# Designing a minibinder against a DUF4174 domain

The target was a DUF4174 domain-containing protein from Methylobacteriaceae. Its site combined a helix rich in charged residues with neighboring loops and strands, where tryptophan and methionine offered nonpolar surface. All structures and binding effects described here were computed, and none was measured.

Target sequence: MMDSITPAKAEHDPLARYRWTARVLVVLAADPESPDLAEQKRQIESLKDGAAERELVVVQPPAGSAEATALRTWLGLSSEPFQAVLVGKDGGVKLRAAKPIMAPELVATIDAMPMRQDEMRRRTRSP

Starting binder, 91 residues: DEIFESPSGPVRLRDILWMLKEFARNHPETFSELMEKNPGEKPEAFRKFLEKNRAELERIAAEEPGAYAALLGLSDVKLLSVLERLPAYFQ

Computed backbone of the complex, before any changes:
């Protein structure tokens, strides 16, 4: 175990540009023709405007790219053929799966978050 | 929900956090610099941040009066406490 204090170092975080402004669904597939990748894309597409409403950005680097390697290392991911990870605005992992994360689970997870609940409450408080 | 005093009346913590979240959405690098300060530096850094960004924060908080002003009245301990609550809110 390397340390008892391990704050994330922002200068090495490959998702730093999204911190505090967006939630990220990281999608890593070893094979660009993966059925799991195709299914994940369908689930994301089924959200329509719902992804933007929830400030959700999808990051899918090419297999073998420097970005894919950096994300795998940063997130501590295994070498599974397919990985999907939901990362919150705080940089924390909220969901991690070796199979596609279904749109209803993405929505339910995000809509339970305090900021999202405040956002929905403010929408219903409009004059 | 925690209540804070302000010249405009009581303010909920969630209104303060919302104001800061909206600022972070528009100015993520500035916000990150604040959040990365060591705990001992954070209260003074936060006060400077509040002074430097007053106009923008007051504009964001126009519908939540007192959110900006409530922060100005807080002790260093309370300011640090607000900053420490942000990651859980930002999920």

Each round made substitutions in the baseline, the best design so far. Substituted positions always belong to the binder.

## Round 1: Lys21Ile, Pro87Lys, Gln91Asp

Lys21, in helix 1, lay against target Met115, near the like-charged Lys89. Pro87 grazed target Trp20 and Asp90, while the terminal Gln91 hydrogen-bonded to target Arg23 and Lys94.

The variant ranked far lower. It had no reliable pose, so contacts could not explain the drop.

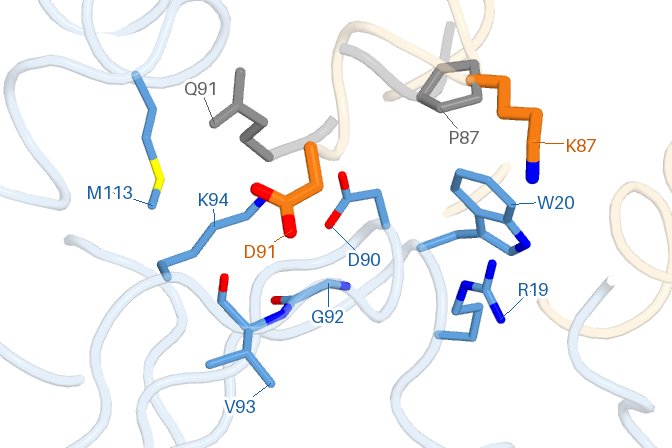
Gln91Asp and Pro87Lys are overlaid on the earlier pose near target Trp20, Asp90 and Lys94, with old side chains gray, new ones orange and target residues blue. In every panel, a dashed line is a polar contact in that particular model; a bond that most other predictions lack is treated as absent in the text.

## Round 2: Trp18Glu, Ala55Glu, Pro87Ile

Trp18, in helix 1, rested on target Asp118, Glu119 and Arg122. Ala55 had no lasting contact, and Pro87 only slight ones.

This design ranked lower, and its placement was uncertain. Putting a carboxylate near two target acids may have hurt, though that substitution was not isolated.

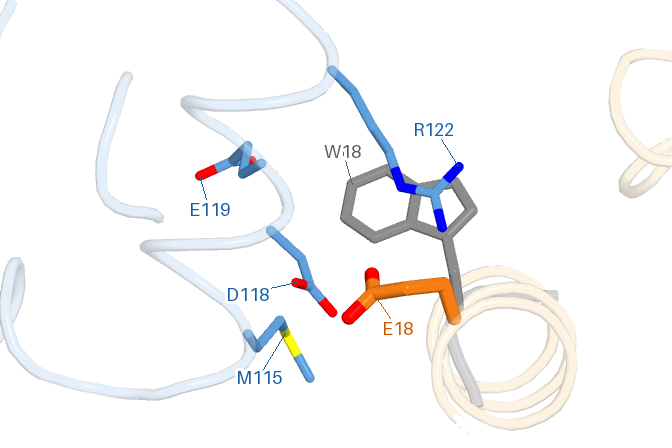
Trp18Glu is overlaid on the earlier pose beside target Asp118, Glu119 and Arg122.

## Round 3: Lys21Tyr, Ser32Gln, Leu74Met

Lys21 still faced target Lys89. Ser32, in helix 2, brushed target Trp20, and the loop residue Leu74 had no steady partner.

The trio ranked higher and became the baseline. Tyr21 packed against target Met115 and Lys89 and hydrogen-bonded to Glu55 and Lys89, plausibly replacing repulsion with attraction. The longer Gln32 hydrogen-bonded to target Trp20, while Met74 stayed unengaged. Binder Arg25 gained a salt bridge to target Glu55, and binder Glu64 lost its bridge to Arg122.

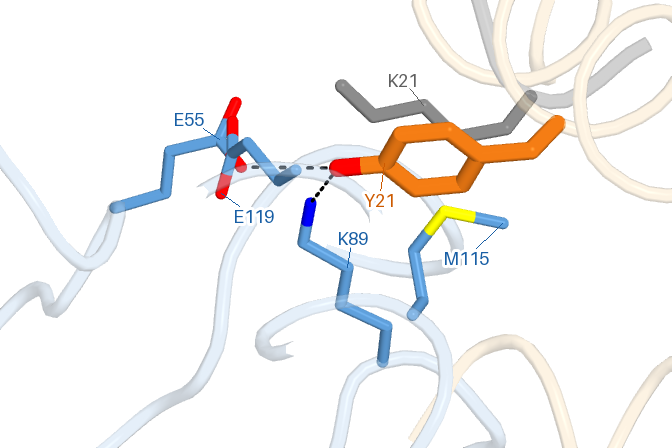
Lys21Tyr is shown with target Glu55, Lys89 and Met115.

## Round 4: Leu17Lys, Glu64His

Leu17, in helix 1, skimmed target Met115. Glu64, in a loop, now lacked a stable contact.

Together they ranked higher and were carried forward. His64 hydrogen-bonded to target Arg122, a possible source of the gain, since neutral histidine can accept a bond from arginine. Lys17 touched as little as leucine had.

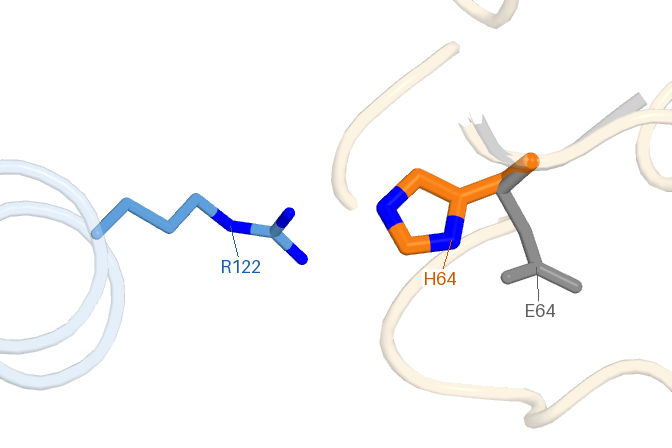
Glu64His is shown beside target Arg122.

## Round 5: Arg14Asp, Pro87Tyr

Arg14, in helix 1, sat near the like-charged target Arg121. Pro87, in helix 5, now leaned on target Trp20.

The pair ranked far lower. Asp14 formed a salt bridge with target Arg122 but approached the acidic Asp118, and Tyr87 lost hold of Trp20. The pose shifted, breaking backbone hydrogen bonds from binder Tyr89 and Gln91, which perhaps outweighed the new bridge.

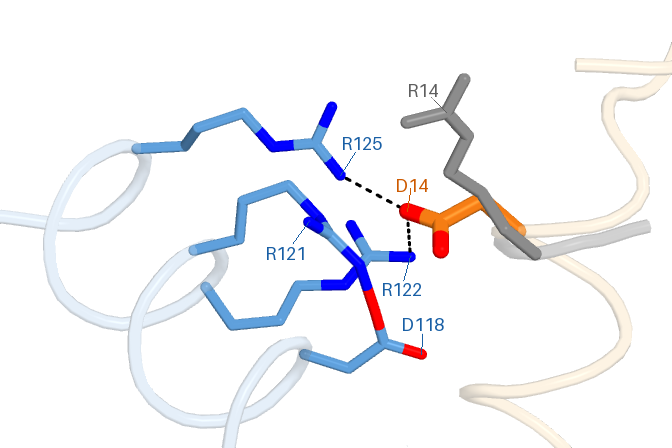
Arg14Asp is shown among target Asp118, Arg121 and Arg122.

## Round 6: Lys17Leu, Glu41Ser, Lys48Glu

Lys17 only grazed target Met115. Neither Glu41, in a loop, nor Lys48, in helix 3, held on to the target.

This version ranked higher and took over as the baseline. The restored Leu17 still just brushed Met115, and Ser41 and Glu48 found no partners. The contacts did not explain the gain.

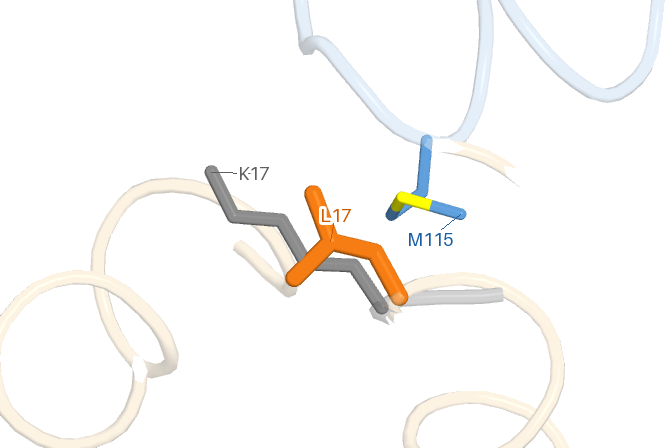
Lys17Leu is shown next to target Met115.

## Round 7: Pro28Ile, Phe31Tyr

In helix 2, Pro28 lay against target Thr21 and Phe31 against target Trp20.

The result ranked far lower. Both new side chains packed on Trp20, but binder Ala24 lost its contact there and binder Gln32 its hydrogen bond. The added bulk may have disturbed the fit around the indole.

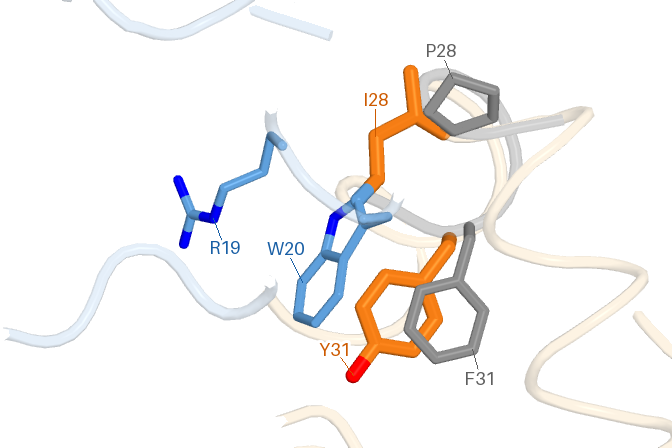
Pro28Ile and Phe31Tyr are shown by target Arg19 and Trp20, with the old binder overlaid on the new pose.

## Round 8: Phe31Trp, Phe90Ala

Phe31 contacted target Trp20, while Phe90, in helix 5, spanned target Trp20 and Met115.

These substitutions ranked far lower. Trp31 scarcely reached Trp20, and Ala90 kept Trp20 but lost Met115. One side chain was probably too large, the other too small, or both.

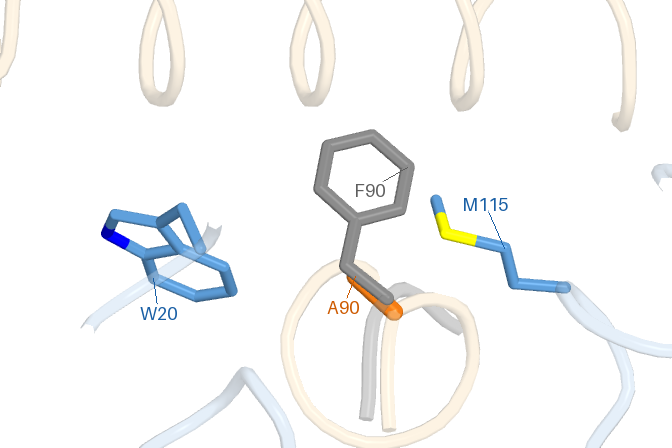
Phe90Ala is shown with target Trp20 and Met115.

## Round 9: Leu17Phe, Ala24Lys, Tyr89Phe

Leu17 brushed target Met115, and Ala24, in helix 1, sat against target Trp20. Tyr89, in helix 5, packed on target Pro114 and shared a backbone hydrogen bond with Met115.

The design ranked far lower, without a trustworthy pose. A long, charged lysine may have fitted poorly in alanine's place, but the cause remained open.

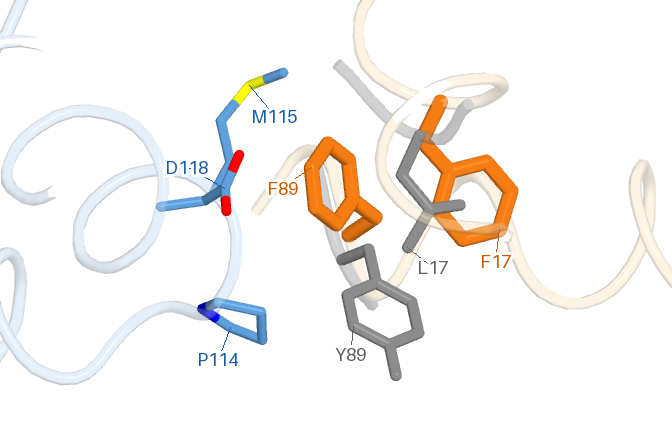
Tyr89Phe and Leu17Phe are shown near target Pro114, Met115 and Asp118.

## Round 10: Leu17Ile, His64Asn

Leu17 was at the edge of target Met115, and His64 hydrogen-bonded to target Arg122.

The variant ranked about level, so the baseline stayed. Ile17 packed more fully on Met115, while Asn64 hardly reached Arg122. A small gain may have offset a small loss.

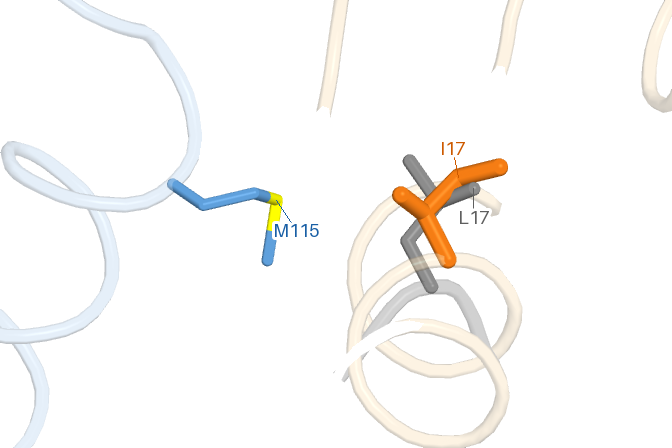
Leu17Ile is shown beside target Met115.

## Round 11: Arg12Lys, Asp15Asn, Tyr89Phe

Arg12, on a strand, had no steady contact. Asp15, in helix 1, formed a salt bridge with target Arg122, and Tyr89 met target Pro114 and Met115.

This combination ranked far lower. Phe89 retained those contacts and Lys12 stayed unengaged, but neutral Asn15 lost Arg122. The missing charge pair was a likely contributor, although the missing tyrosine hydroxyl could also have mattered.

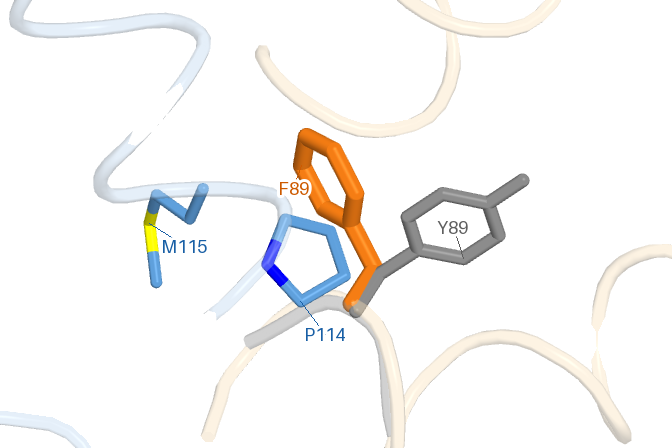
Tyr89Phe is shown with target Pro114 and Met115.

## Round 12: Gln32Ile, Ala88Trp, Phe90Leu

Gln32 hydrogen-bonded to target Arg19 and Trp20. Ala88, in helix 5, grazed target Pro114, and Phe90 bridged target Trp20 and Met115.

The set ranked far lower. Trp88 packed on Pro114, but Ile32 offered only nonpolar contact with Trp20, and Leu90 missed Met115. The new packing apparently could not make up for these losses.

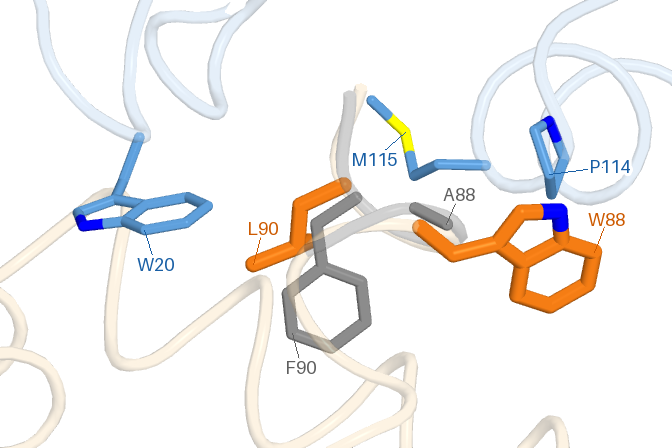
Phe90Leu and Ala88Trp are shown with target Trp20, Pro114 and Met115.

## Round 13: Arg12Val, Asp15Leu, Leu17Met

Of these positions, Asp15 had the only firm contact, its bridge to target Arg122. Leu17 skimmed target Met115.

The variant ranked lower. Val12 and Met17 changed little at the interface, while Leu15 lost Arg122. As with asparagine, removing the negative charge was a plausible cause.

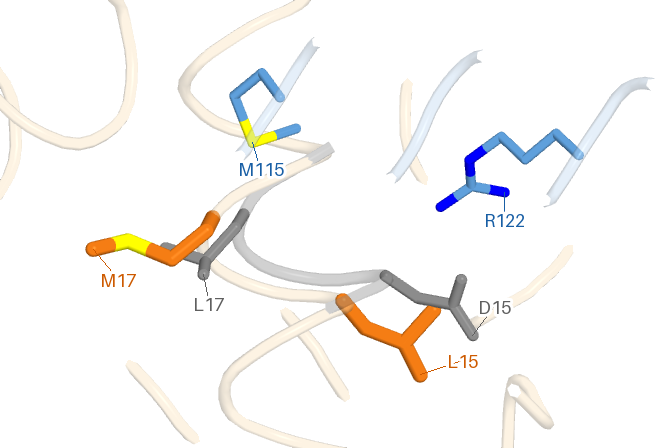
Asp15Leu and Leu17Met are shown near target Met115 and Arg122.

## Round 14: Arg14Lys, Tyr21His, Arg25Gln

Arg14 now hydrogen-bonded to target Arg122 through a backbone group. Tyr21 engaged target Lys89 and Met115, and Arg25, also in helix 1, paired with target Glu55.

Together these ranked far lower. His21 preserved tyrosine's contacts, but Lys14 lost the bond to Arg122, and Gln25 reduced the salt bridge to a hydrogen bond. Either loss could have contributed.

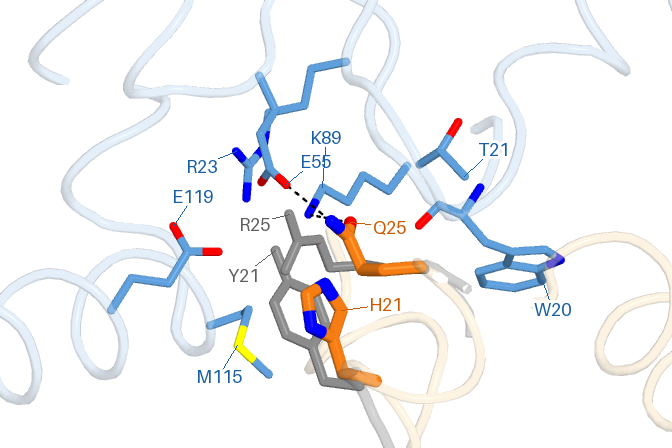
Tyr21His and Arg25Gln are shown with target Glu55, Lys89 and Met115.

## Round 15: Arg14Lys, Ala24Val, Phe90Leu

Arg14 bonded to target Arg122, Ala24 and Phe90 both met target Trp20, and Phe90 also reached target Met115.

This design ranked far lower. Val24 and Leu90 still packed on Trp20, but the Arg122 bond and the Met115 contact disappeared, as did the bridge from binder Arg25 to target Glu55. Keeping charge or hydrophobicity seemed insufficient when shape changed.

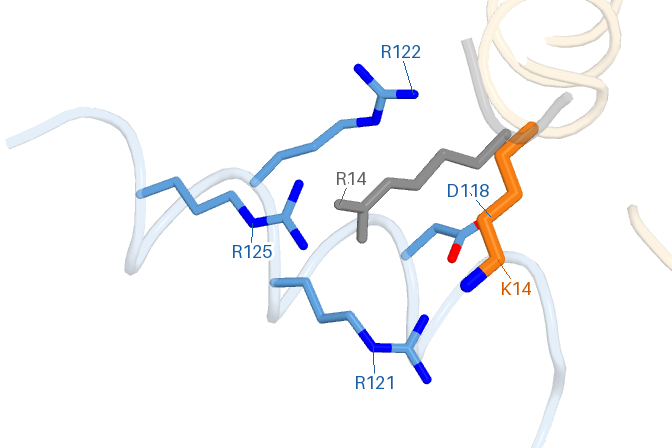
Arg14Lys is shown among target Asp118, Arg121, Arg122 and Arg125.

## Round 16: Trp18Pro, Gln32Ala

Trp18 lay against target Arg122, and Gln32 hydrogen-bonded to target Arg19 and Trp20.

The pair ranked far lower. Both replacements merely brushed the target, and binder Arg14 and Asp15 lost their bonds to Arg122. Proline may have distorted helix 1, while alanine had no polar group to offer.

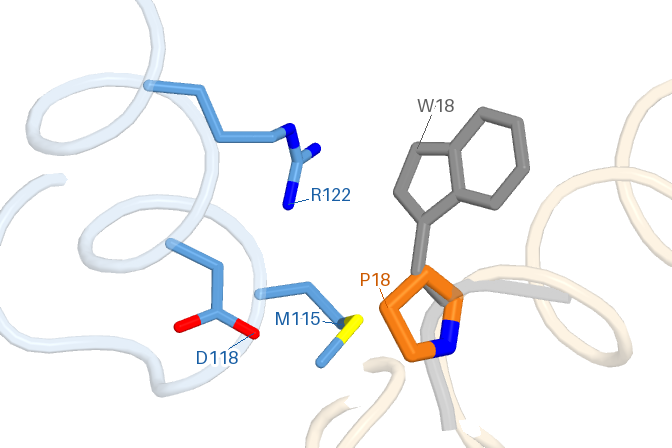
Trp18Pro is shown near target Met115, Asp118 and Arg122.

## The final design

The best design came from round 6 and carried Lys21Tyr, Ser32Gln, Glu41Ser, Lys48Glu, Glu64His and Leu74Met. It ranked far higher than the start, with a confidently predicted interface.

Final sequence: DEIFESPSGPVRLRDILWMLYEFARNHPETFQELMEKNPGSKPEAFREFLEKNRAELERIAAEHPGAYAALLGMSDVKLLSVLERLPAYFQ

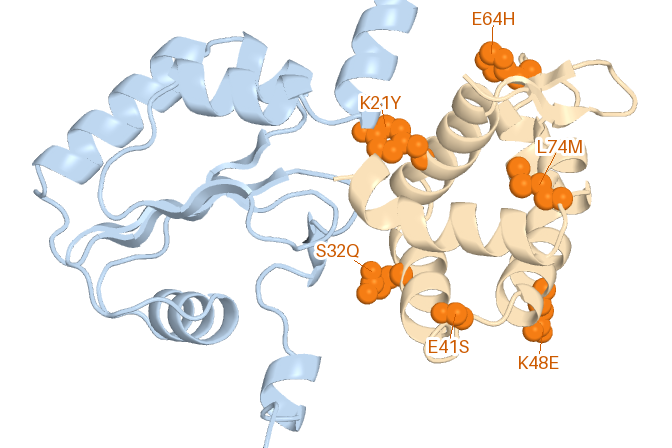
The final complex is shown with the target pale blue, the binder pale orange and side chains that differ from the start as orange spheres.

## What this target wants

Because substitutions always came in groups, these preferences were inferences. Around target Trp20 and Thr21, the predictions favored closely fitted nonpolar binder residues, Ala24, Pro28, Phe31 and Met35, with Gln32 supplying hydrogen bonds. Binder Phe90 had the reach to join Trp20 to Met115, while binder Tyr89 and Gln91 held target Pro114, Met115, Arg23 and Lys94.

At target Arg122, the predictions favored an acid at binder position 15, a broad ring at 18 and arginine at 14, with His64 a more negotiable partner. Near target Lys89 and Glu55, they favored a hydrogen-bonding aromatic at binder position 21 and a positive charge at 25.

They disfavored designs that neutralized Asp15 or Arg25, shrank Phe90, added bulk around target Trp20, or put proline in place of Trp18.